# Tuning a minibinder against an HTH asnC-type protein

The target is an HTH asnC-type domain-containing protein: MEEIDRAIVAALTADGRLSYTDLAERVGLSVSAVHQRVRRLEQRGVISGYTARVSYEALELPLTAFVAIRPFDPSQPDDAPDRLSHLAEIDSCYSVAGEDFYMLLVRVASPADLERLLQEIRTAANVTTRTTVVLSTPYENRPPRMTTPPATPPANQPSDQTAAAQRSAAHPSTAHPSTAHPAAAQRSTAGPSA

The starting binder is an 86-residue minibinder: SDDDDDDDVATVKVEGDILIVTFPNKKKGKPAKGVTIEDDLFSAKVLKDALKAKKKYDEILENGDKDKEGSFKNKDGKPVIIKIKN

Folding the sequences together gives this model.
């Protein structure tokens, strides 16, 4: 991935609502060049989407847990994700190595809701559970580090960038900032954590 | 690292009518980051008691008394014991 594309991705992971004009200013390209690059990044799946980050406390879902699951009968088909996909409380499902087959990230309103969810998980996927309730979240959703490996120092690197592209040409597709401590770029936009 | 974060997780067990929540007591006195409850012990009541135990443990840490155990009675009047490893 080119250095300029890395700069575009870094800016958007910090603030997904940047206009093409803002991006062009930040990376030193014309608005047209930025637009073409962002579309290409989206087509290639480097930018897989845009979403809002939310406060789960404000949504009355303050209880976060990781639920490790393993099948009662490992000879059965490995279809737990399909069997669990209807449970909206499950934020994420990861296939993991080790004794557990999957690790679920769940968000619920209360201990009673978690108890009900665990029963639904156990029944729907015929699994046992081991639940680790999160007591604190120092950070999450941090933007990825977009550094390149050290390069040979450039001697007067030519640049096709122009400083002239400052018009808002189009909005990015639906932009979704993340709630996280920013890790890159010194702008105080609500950067994602990862 | 030999100091992996799994040592920062509180655990729960039951002995008779007593719920025991055991928090890590590392040399650095880190707060517990999570509480792990096995399937056979999990209930809303056990989780509520574990969360209250966490609050009490945080008060013990705030007072600078990391070696002190604590206890309280839950809504059913049964004891909940706060233990610190080591």
């Amino acid at each position: 991935m080119e250095e300029i594309d890395r700069a575009i991705v870094a800016a958007l992971t910090a603030d997904g609502r940047l206009s093409y004009t803002d991006l062009a200013e930040r990376v030193g390209l014309s608005v047209s060049a930025v637009h073409q690059r962002v579309r290409r990044l989206e087509q290639r799946g480097v930018i897989s989407g845009y979403t809002a980050r939310v406060s789960y406390e404000a949504l009355e879902l303050p209880l976060t847990a990781f639920v490790a699951i393993r099948p009662f009968d490992p000879s059965q088909p490995d279809d737990a994700p399909d069997r669990l996909s209807h449970l909206a409380e499950i934020d994420s499902c990861y296939s993991v190595a080790g004794e557990d087959f999957y690790m679920l990230l769940v968000r619920v309103a209360s201990p009673a809701d978690l108890e009900r969810l665990l029963q639904e998980i156990r029944t729907a996927a015929n699994v046992t559970t081991r639940t680790t309730v999160v007591l604190s979240t120092p950070y999450e959703n941090r933007p990825p580090r977009m550094t390149t490996p050290p390069a040979t120092p450039p001697a007067n690197q030519p640049s096709d960038q122009t400083a002239a592209a400052q018009r808002s040409a189009a909005h990015p597709s639906t932009a979704h900032p993340s709630t996280a401590h920013p890790a890159a770029a010194q702008r105080s936009t609500a950067g994602p954590s990862a | 690292s030999d100091d992996d974060d799994d040592d920062d997780v509180a655990t729960v067990k039951v002995e008779g009518d007593i719920l025991i929540v055991t928090f890590p007591n590392k040399k650095k006195g880190k707060p517990a980051k999570g509480v792990t409850i096995e399937d056979d012990l999990f209930s809303a009541k056990v989780l509520k008691d574990a969360l209250k135990a966490k609050k009490k443990y945080d008060e013990i840490l705030e007072n600078g008394d990391k070696d002190k155990e604590g206890s309280f009675k839950n809504k059913d009047g049964k004891p909940v014991i706060i233990k610190i490893k080591n």

The site centers on a target strand, T128 to V134, and the loop after it, which carries L135, S136 and P138. Beside the strand, a helical stretch of the target presents P111, A112, L114, E115, L118 and R122.

The binder pairs its third strand with the target's strand. Binder K33, V35 and I37 make backbone hydrogen bonds with target L135, V133 and T131, respectively. Just past the strand, binder D39 forms a salt bridge with target R122, and binder F42 rests against target L114, E115, L118 and T131. The binder's first helix adds contacts through A44, L47, K48 and K54.

All structures and outcomes here are computed predictions, untested by experiment. Each design makes one or more swaps in the baseline, the best binder so far, and is compared with it.

## 1. G34N

G34N in the binder is expected to lower affinity for the target. G34 lies in the binder's pairing strand, where it only grazes target T132, V133 and L135. Asparagine packs against target T132, so the added contact does not explain the loss. Glycine may allow a backbone shape or a close approach that a side chain hinders. The starting binder remains the baseline.

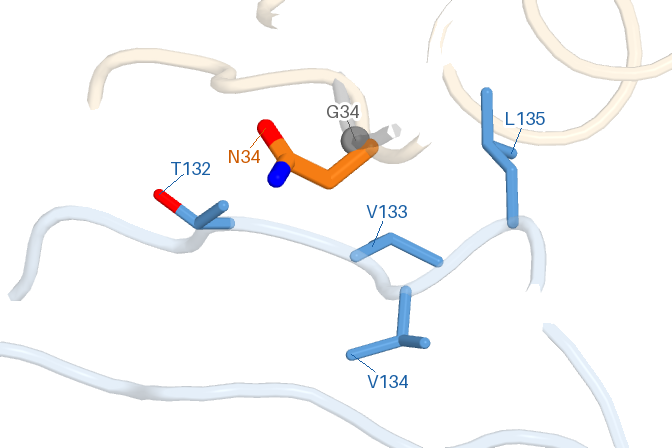
Binder G34N, with the old residue in gray, the new one in orange, and target T132, V133, V134 and L135 in blue. Each close-up shows one of several predicted models, with close polar atoms joined by dashes; some don't hold up in repeat predictions, and the text doesn't count them.

## 2. A32V/A44S

A32V/A44S, compared with the baseline, is predicted to preserve affinity. In the loop before the binder's strand, A32 brushes target L135, and valine makes only glancing contact with target L135 and S136. On the binder's helix, serine keeps alanine's contacts with target P111, A112 and E115 and adds a hydrogen bond to E115. Such a bond may gain little, since both partners could otherwise bond to water. Neither swap is kept.

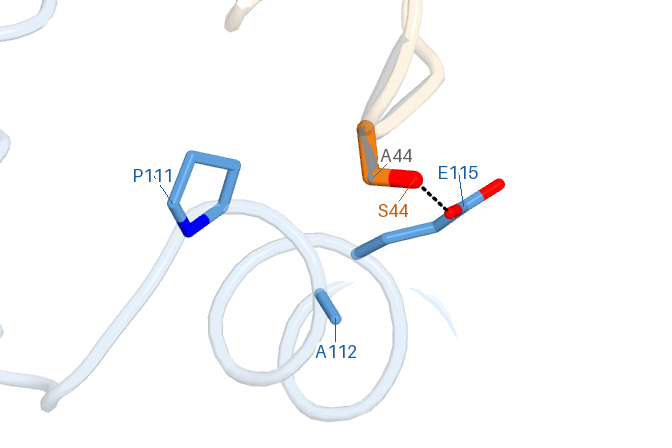
Binder A44S beside target P111, A112 and E115.

## 3. T36S/L47V

The predicted effect of T36S/L47V on affinity is detrimental. In the binder's strand, T36 lies against target R130 and hydrogen bonds to target T132, while serine only skims this surface. On the helix, valine still reaches target P111 and V133, as leucine does. Binder D39 also loses its packing against target R122.

Each swap removes a carbon, and serine is a poorer strand former than the branched threonine. The lost contacts point toward position 36, but the shorter valine could also contribute. The baseline stays.

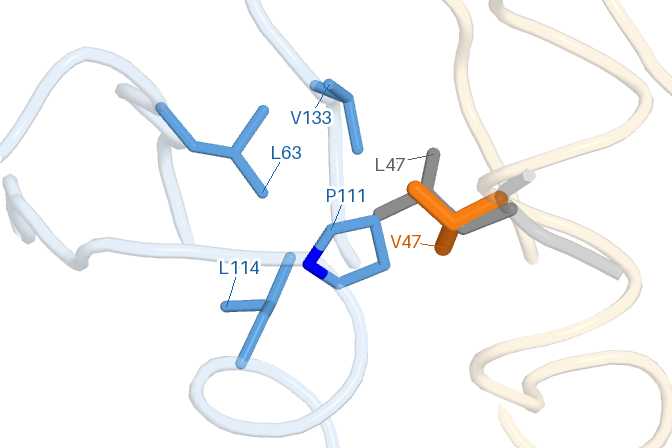
Binder L47V among target L63, P111, L114 and V133.

## 4. V35N

V35N in the binder is expected to lower affinity sharply. Binder V35 pairs its backbone with target V133 and sets its side chain against target L135. With asparagine, the binder cannot be placed reliably on the target, so its new contacts are unknown. Valine favors strands and offers a nonpolar surface to the target's leucine, and the polar asparagine probably serves poorly in both roles. The swap is dropped.

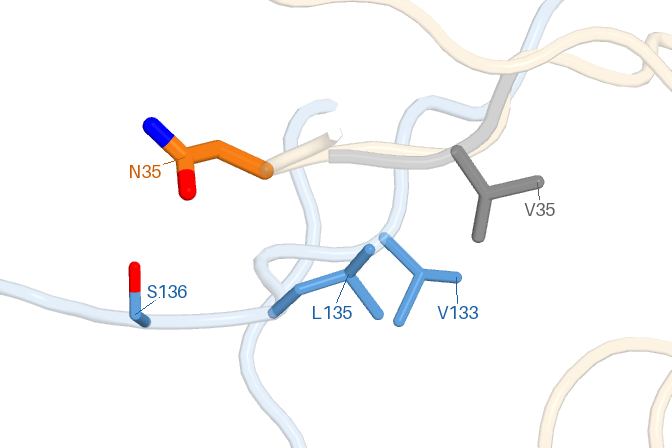
Binder V35N laid onto the baseline's pose, near target V133, L135 and S136.

## 5. G34V/V35T

G34V/V35T, compared with the baseline, is predicted to reduce affinity greatly. No dependable arrangement of the complex emerges. Valine adds bulk where binder G34 runs close to the target's strand. Threonine keeps the shape of binder V35 but brings a hydroxyl to a side chain that meets the nonpolar target L135. Either could upset the strand pairing, and their effects cannot be separated here. Neither is carried forward.

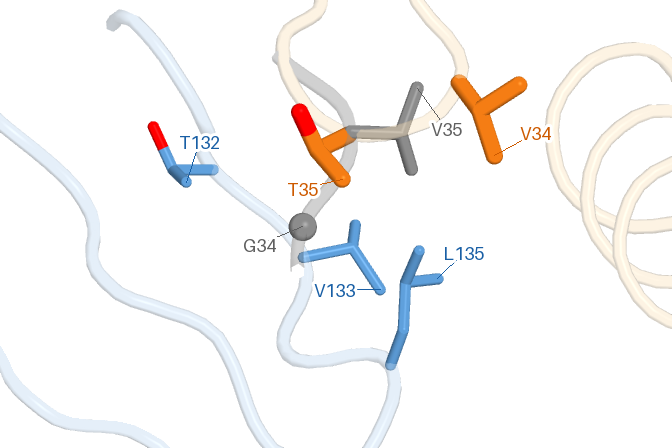
Binder G34V/V35T alongside target T132, V133 and L135.

## 6. K33L/K54H

The predicted effect of K33L/K54H on affinity is strongly beneficial. In the binder's loop, K33 holds target L135 through the backbone. Leucine keeps that link, adds backbone hydrogen bonding with target S136 and packs against target P138. On the helix, histidine rests on target L135, as lysine does. Elsewhere, the backbone of binder A32 gains a hydrogen bond to target S136, and binder L47 reaches target L63.

A plausible reading is that leucine suits the nonpolar proline ring and settles the loop, extending the backbone pairing. The visible gains cluster around position 33, but histidine may share the credit. This design becomes the baseline.

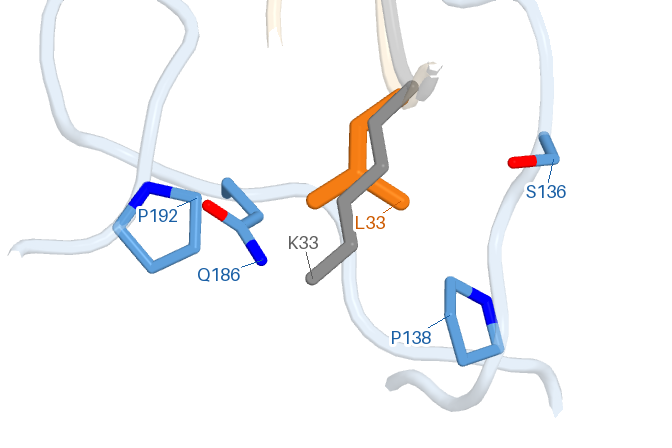
Binder K33L with target S136, P138, Q186 and P192.

## 7. L33F/L47Y

L33F/L47Y in the binder is expected to lower affinity substantially. Phenylalanine retains the backbone bonds of binder L33 but loses its contact with target P138. Tyrosine stays on target P111 and V133 but loses target L63. The whole binder shifts: its A32 no longer bonds to target S136, and its D39 gives up the salt bridge to target R122 and a hydrogen bond to the backbone of target T129.

New salt bridges, from binder E38 to target R130 and from binder D40 to target R122, do not make up the difference. One or both aromatic rings may be too bulky for spaces that suit leucine. The baseline keeps both leucines.

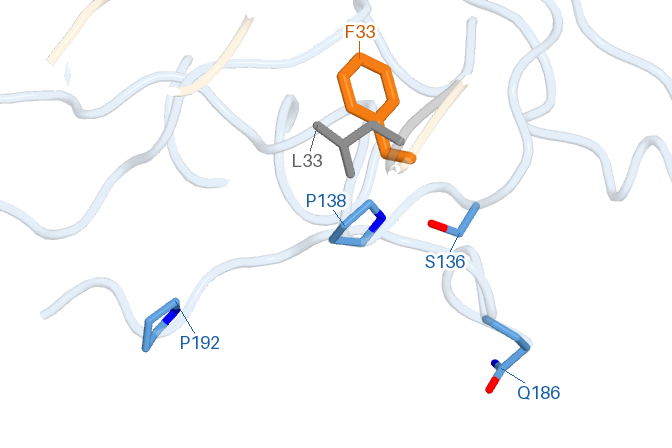
Binder L33F with target S136, P138, Q186 and P192.

## 8. A44S

A44S, compared with the baseline, is predicted to leave affinity about the same. Serine again adds a hydrogen bond to target E115 while keeping alanine's contacts, and binder L47 slips away from target L63. Tested alone, the swap suggests that either small residue fits here and that the extra bond brings no clear net gain. Alanine stays.

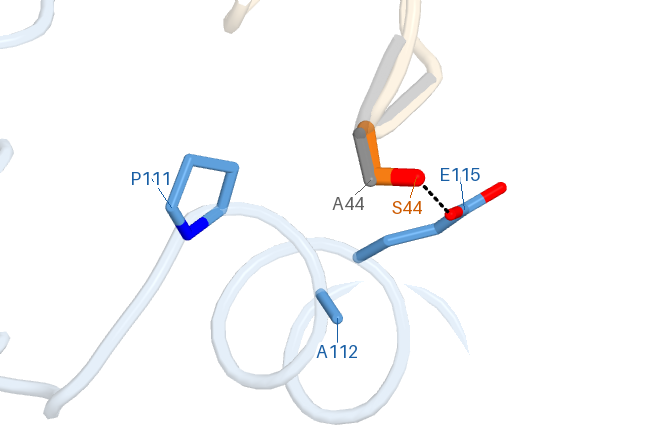
Binder A44S next to target P111, A112 and E115.

## 9. D5N/V35R

The expected effect of D5N/V35R on affinity is severely detrimental. Binder D5 sits in a loop with no lasting target contact, whereas V35 lies in the paired strand, and the variant has no trustworthy placement on the target. The likelier cause is the long, charged arginine replacing valine against target L135. That fits the losses with asparagine and threonine at this position, although D5N is not tested alone. Both swaps are discarded.

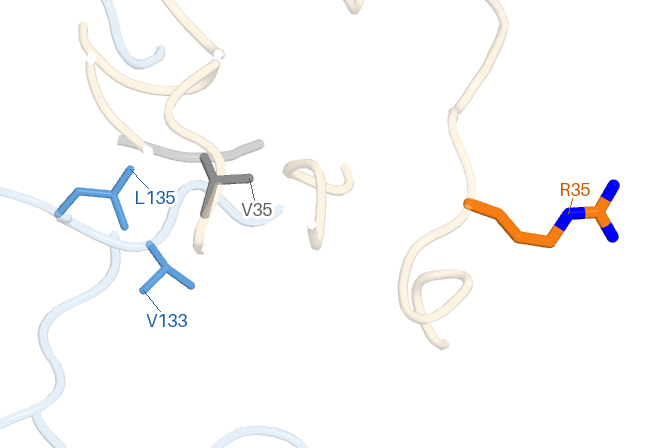
Binder V35R laid onto the baseline's pose, near target V133 and L135.

## 10. D7V/H54L

D7V/H54L in the binder is expected to weaken affinity. Loop position 7 makes no stable target contact with either residue, and leucine at 54 packs against target L135 just as histidine does. The losses appear elsewhere, between binder A32 and target S136 and between binder L47 and target L63. Histidine may help position the binder in a way that leucine does not, but an indirect effect of D7V remains possible. The baseline is unchanged.

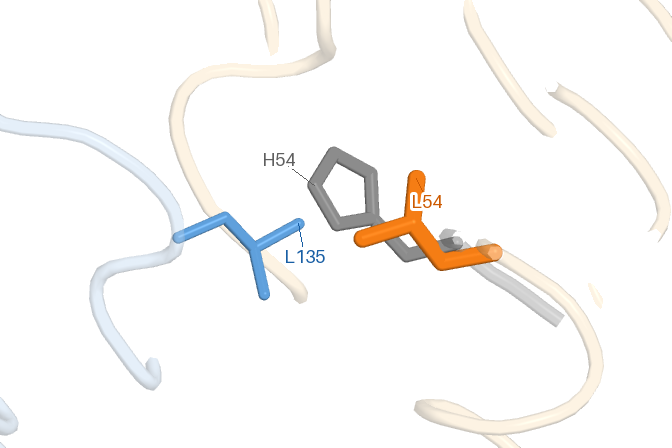
Binder H54L beside target L135.

## 11. D39N

D39N, compared with the baseline, is predicted to preserve affinity. Binder D39 touches target R122, T128 and T129, with a salt bridge to the arginine. Asparagine gives up the charge but hydrogen bonds to target R122 and T129, while binder L47 loses touch with target L63. A short side chain able to hydrogen bond therefore seems sufficient here, charged or not. The baseline retains aspartate.

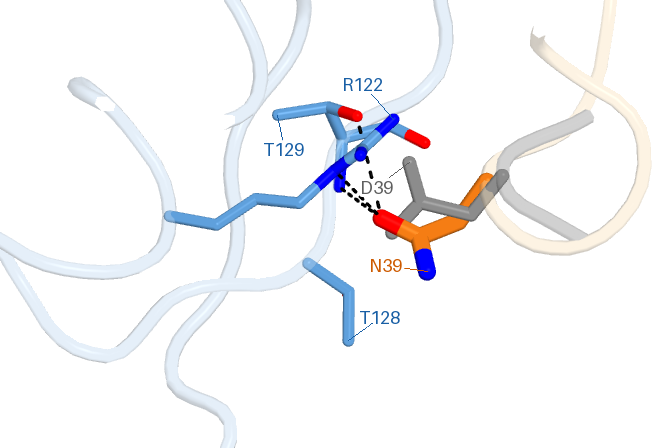
Binder D39N among target R122, T128 and T129.

## 12. A32V

The predicted effect of A32V on affinity is beneficial. Valine keeps alanine's backbone hydrogen bond to target S136, and its larger nonpolar side chain now packs against target L135. Binder L47 loses its contact with target L63, which appears dispensable.

In design 2, the same swap alongside A44S brings no predicted gain. The baseline now includes K33L/K54H, which may hold the loop close enough for valine to be useful. A32V is carried forward in the new baseline.

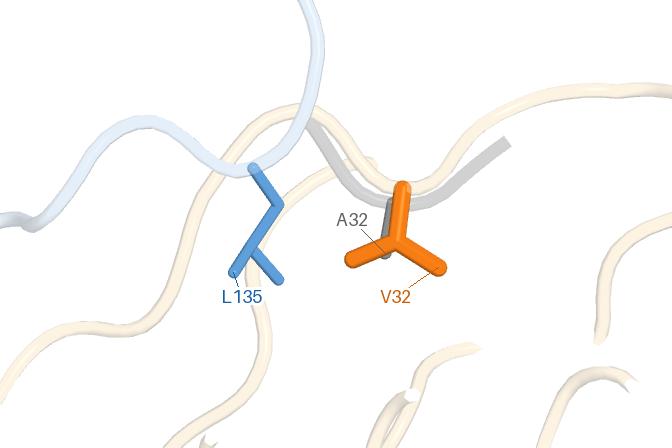
Binder A32V beside target L135.

## 13. L33K/H54K

L33K/H54K in the binder is expected to lower affinity steeply. Both starting lysines return, while V32 stays. Binder position 33 loses its backbone bonding with target S136 and its packing against target P138, whereas position 54 still meets target L135. This mirrors design 6 and supports the value of the leucine and histidine together, again without separating them. The baseline keeps both.

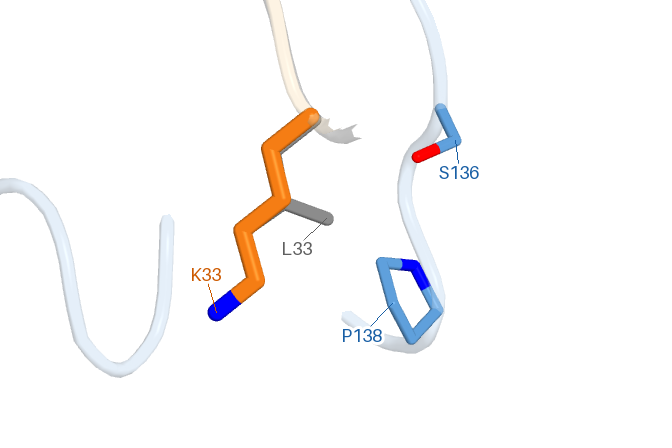
Binder L33K near target S136 and P138.

## 14. G34P/E38Q

G34P/E38Q, compared with the baseline, is predicted to reduce affinity drastically. In the baseline's strand, G34 lightly touches target T132 through L135, and E38 lies against target R130. The variant yields no reliable complex to inspect. Proline restricts the backbone and lacks an amide hydrogen, so it probably distorts the pairing strand. Glutamine also removes a negative charge beside the target's arginine, which may contribute. Neither swap is kept.

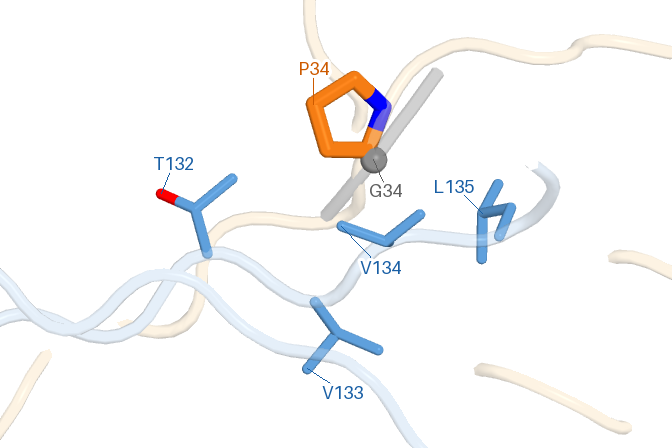
Binder G34P alongside target T132, V133, V134 and L135.

## 15. G34W/E38Q

The expected effect of G34W/E38Q on affinity is strongly detrimental. The binder's position is again too uncertain to assign contacts. Tryptophan may simply not fit where binder G34 approaches the target's strand. E38Q is shared with the previous design and cannot be cleared, but every design replacing G34 fares worse, which suggests that glycine matters. The baseline stands.

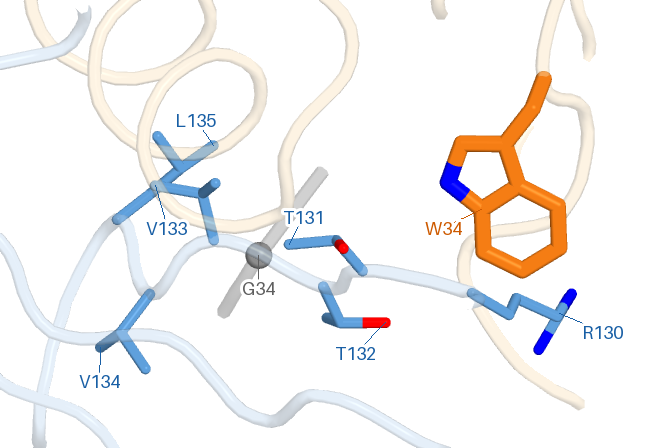
Binder G34W laid onto the baseline's pose, along target R130 through L135.

## The final design and what the target favors

The best binder is design 12, which carries A32V/K33L/K54H. It is predicted to bind far better than the start, and its interface is modelled with confidence.

Final sequence: SDDDDDDDVATVKVEGDILIVTFPNKKKGKPVLGVTIEDDLFSAKVLKDALKAHKKYDEILENGDKDKEGSFKNKDGKPVIIKIKN

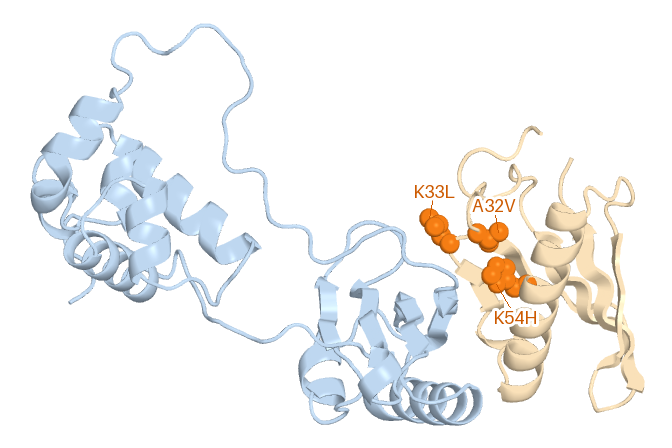
The final complex, with the target in pale blue, the binder in pale orange and the side chains of A32V/K33L/K54H as orange spheres.

The predictions favor a binder that pairs its backbone along the target's strand and continues that pairing to target S136. Within the binder's strand, they favor glycine at 34, a nonpolar valine at 35 and probably threonine at 36. In the preceding loop, they favor medium-sized aliphatic side chains, with binder V32 against target L135 and binder L33 against target P138, accompanied by H54 on the binder's helix.

Leucine is the best supported choice at binder position 47. Position 39 accepts aspartate or asparagine, and position 44 accepts alanine or serine. Binder I37, F42 and K48 also form part of the interface, but their preferences are untested.

The predictions argue against replacing binder G34, against polar or charged residues at 35, and against the paired changes to aromatics at 33 and 47 or lysines at 33 and 54. Added side-chain hydrogen bonds and salt bridges bring no evident gain in these designs, whereas snug nonpolar packing beside an undisturbed strand pairing accompanies each predicted improvement.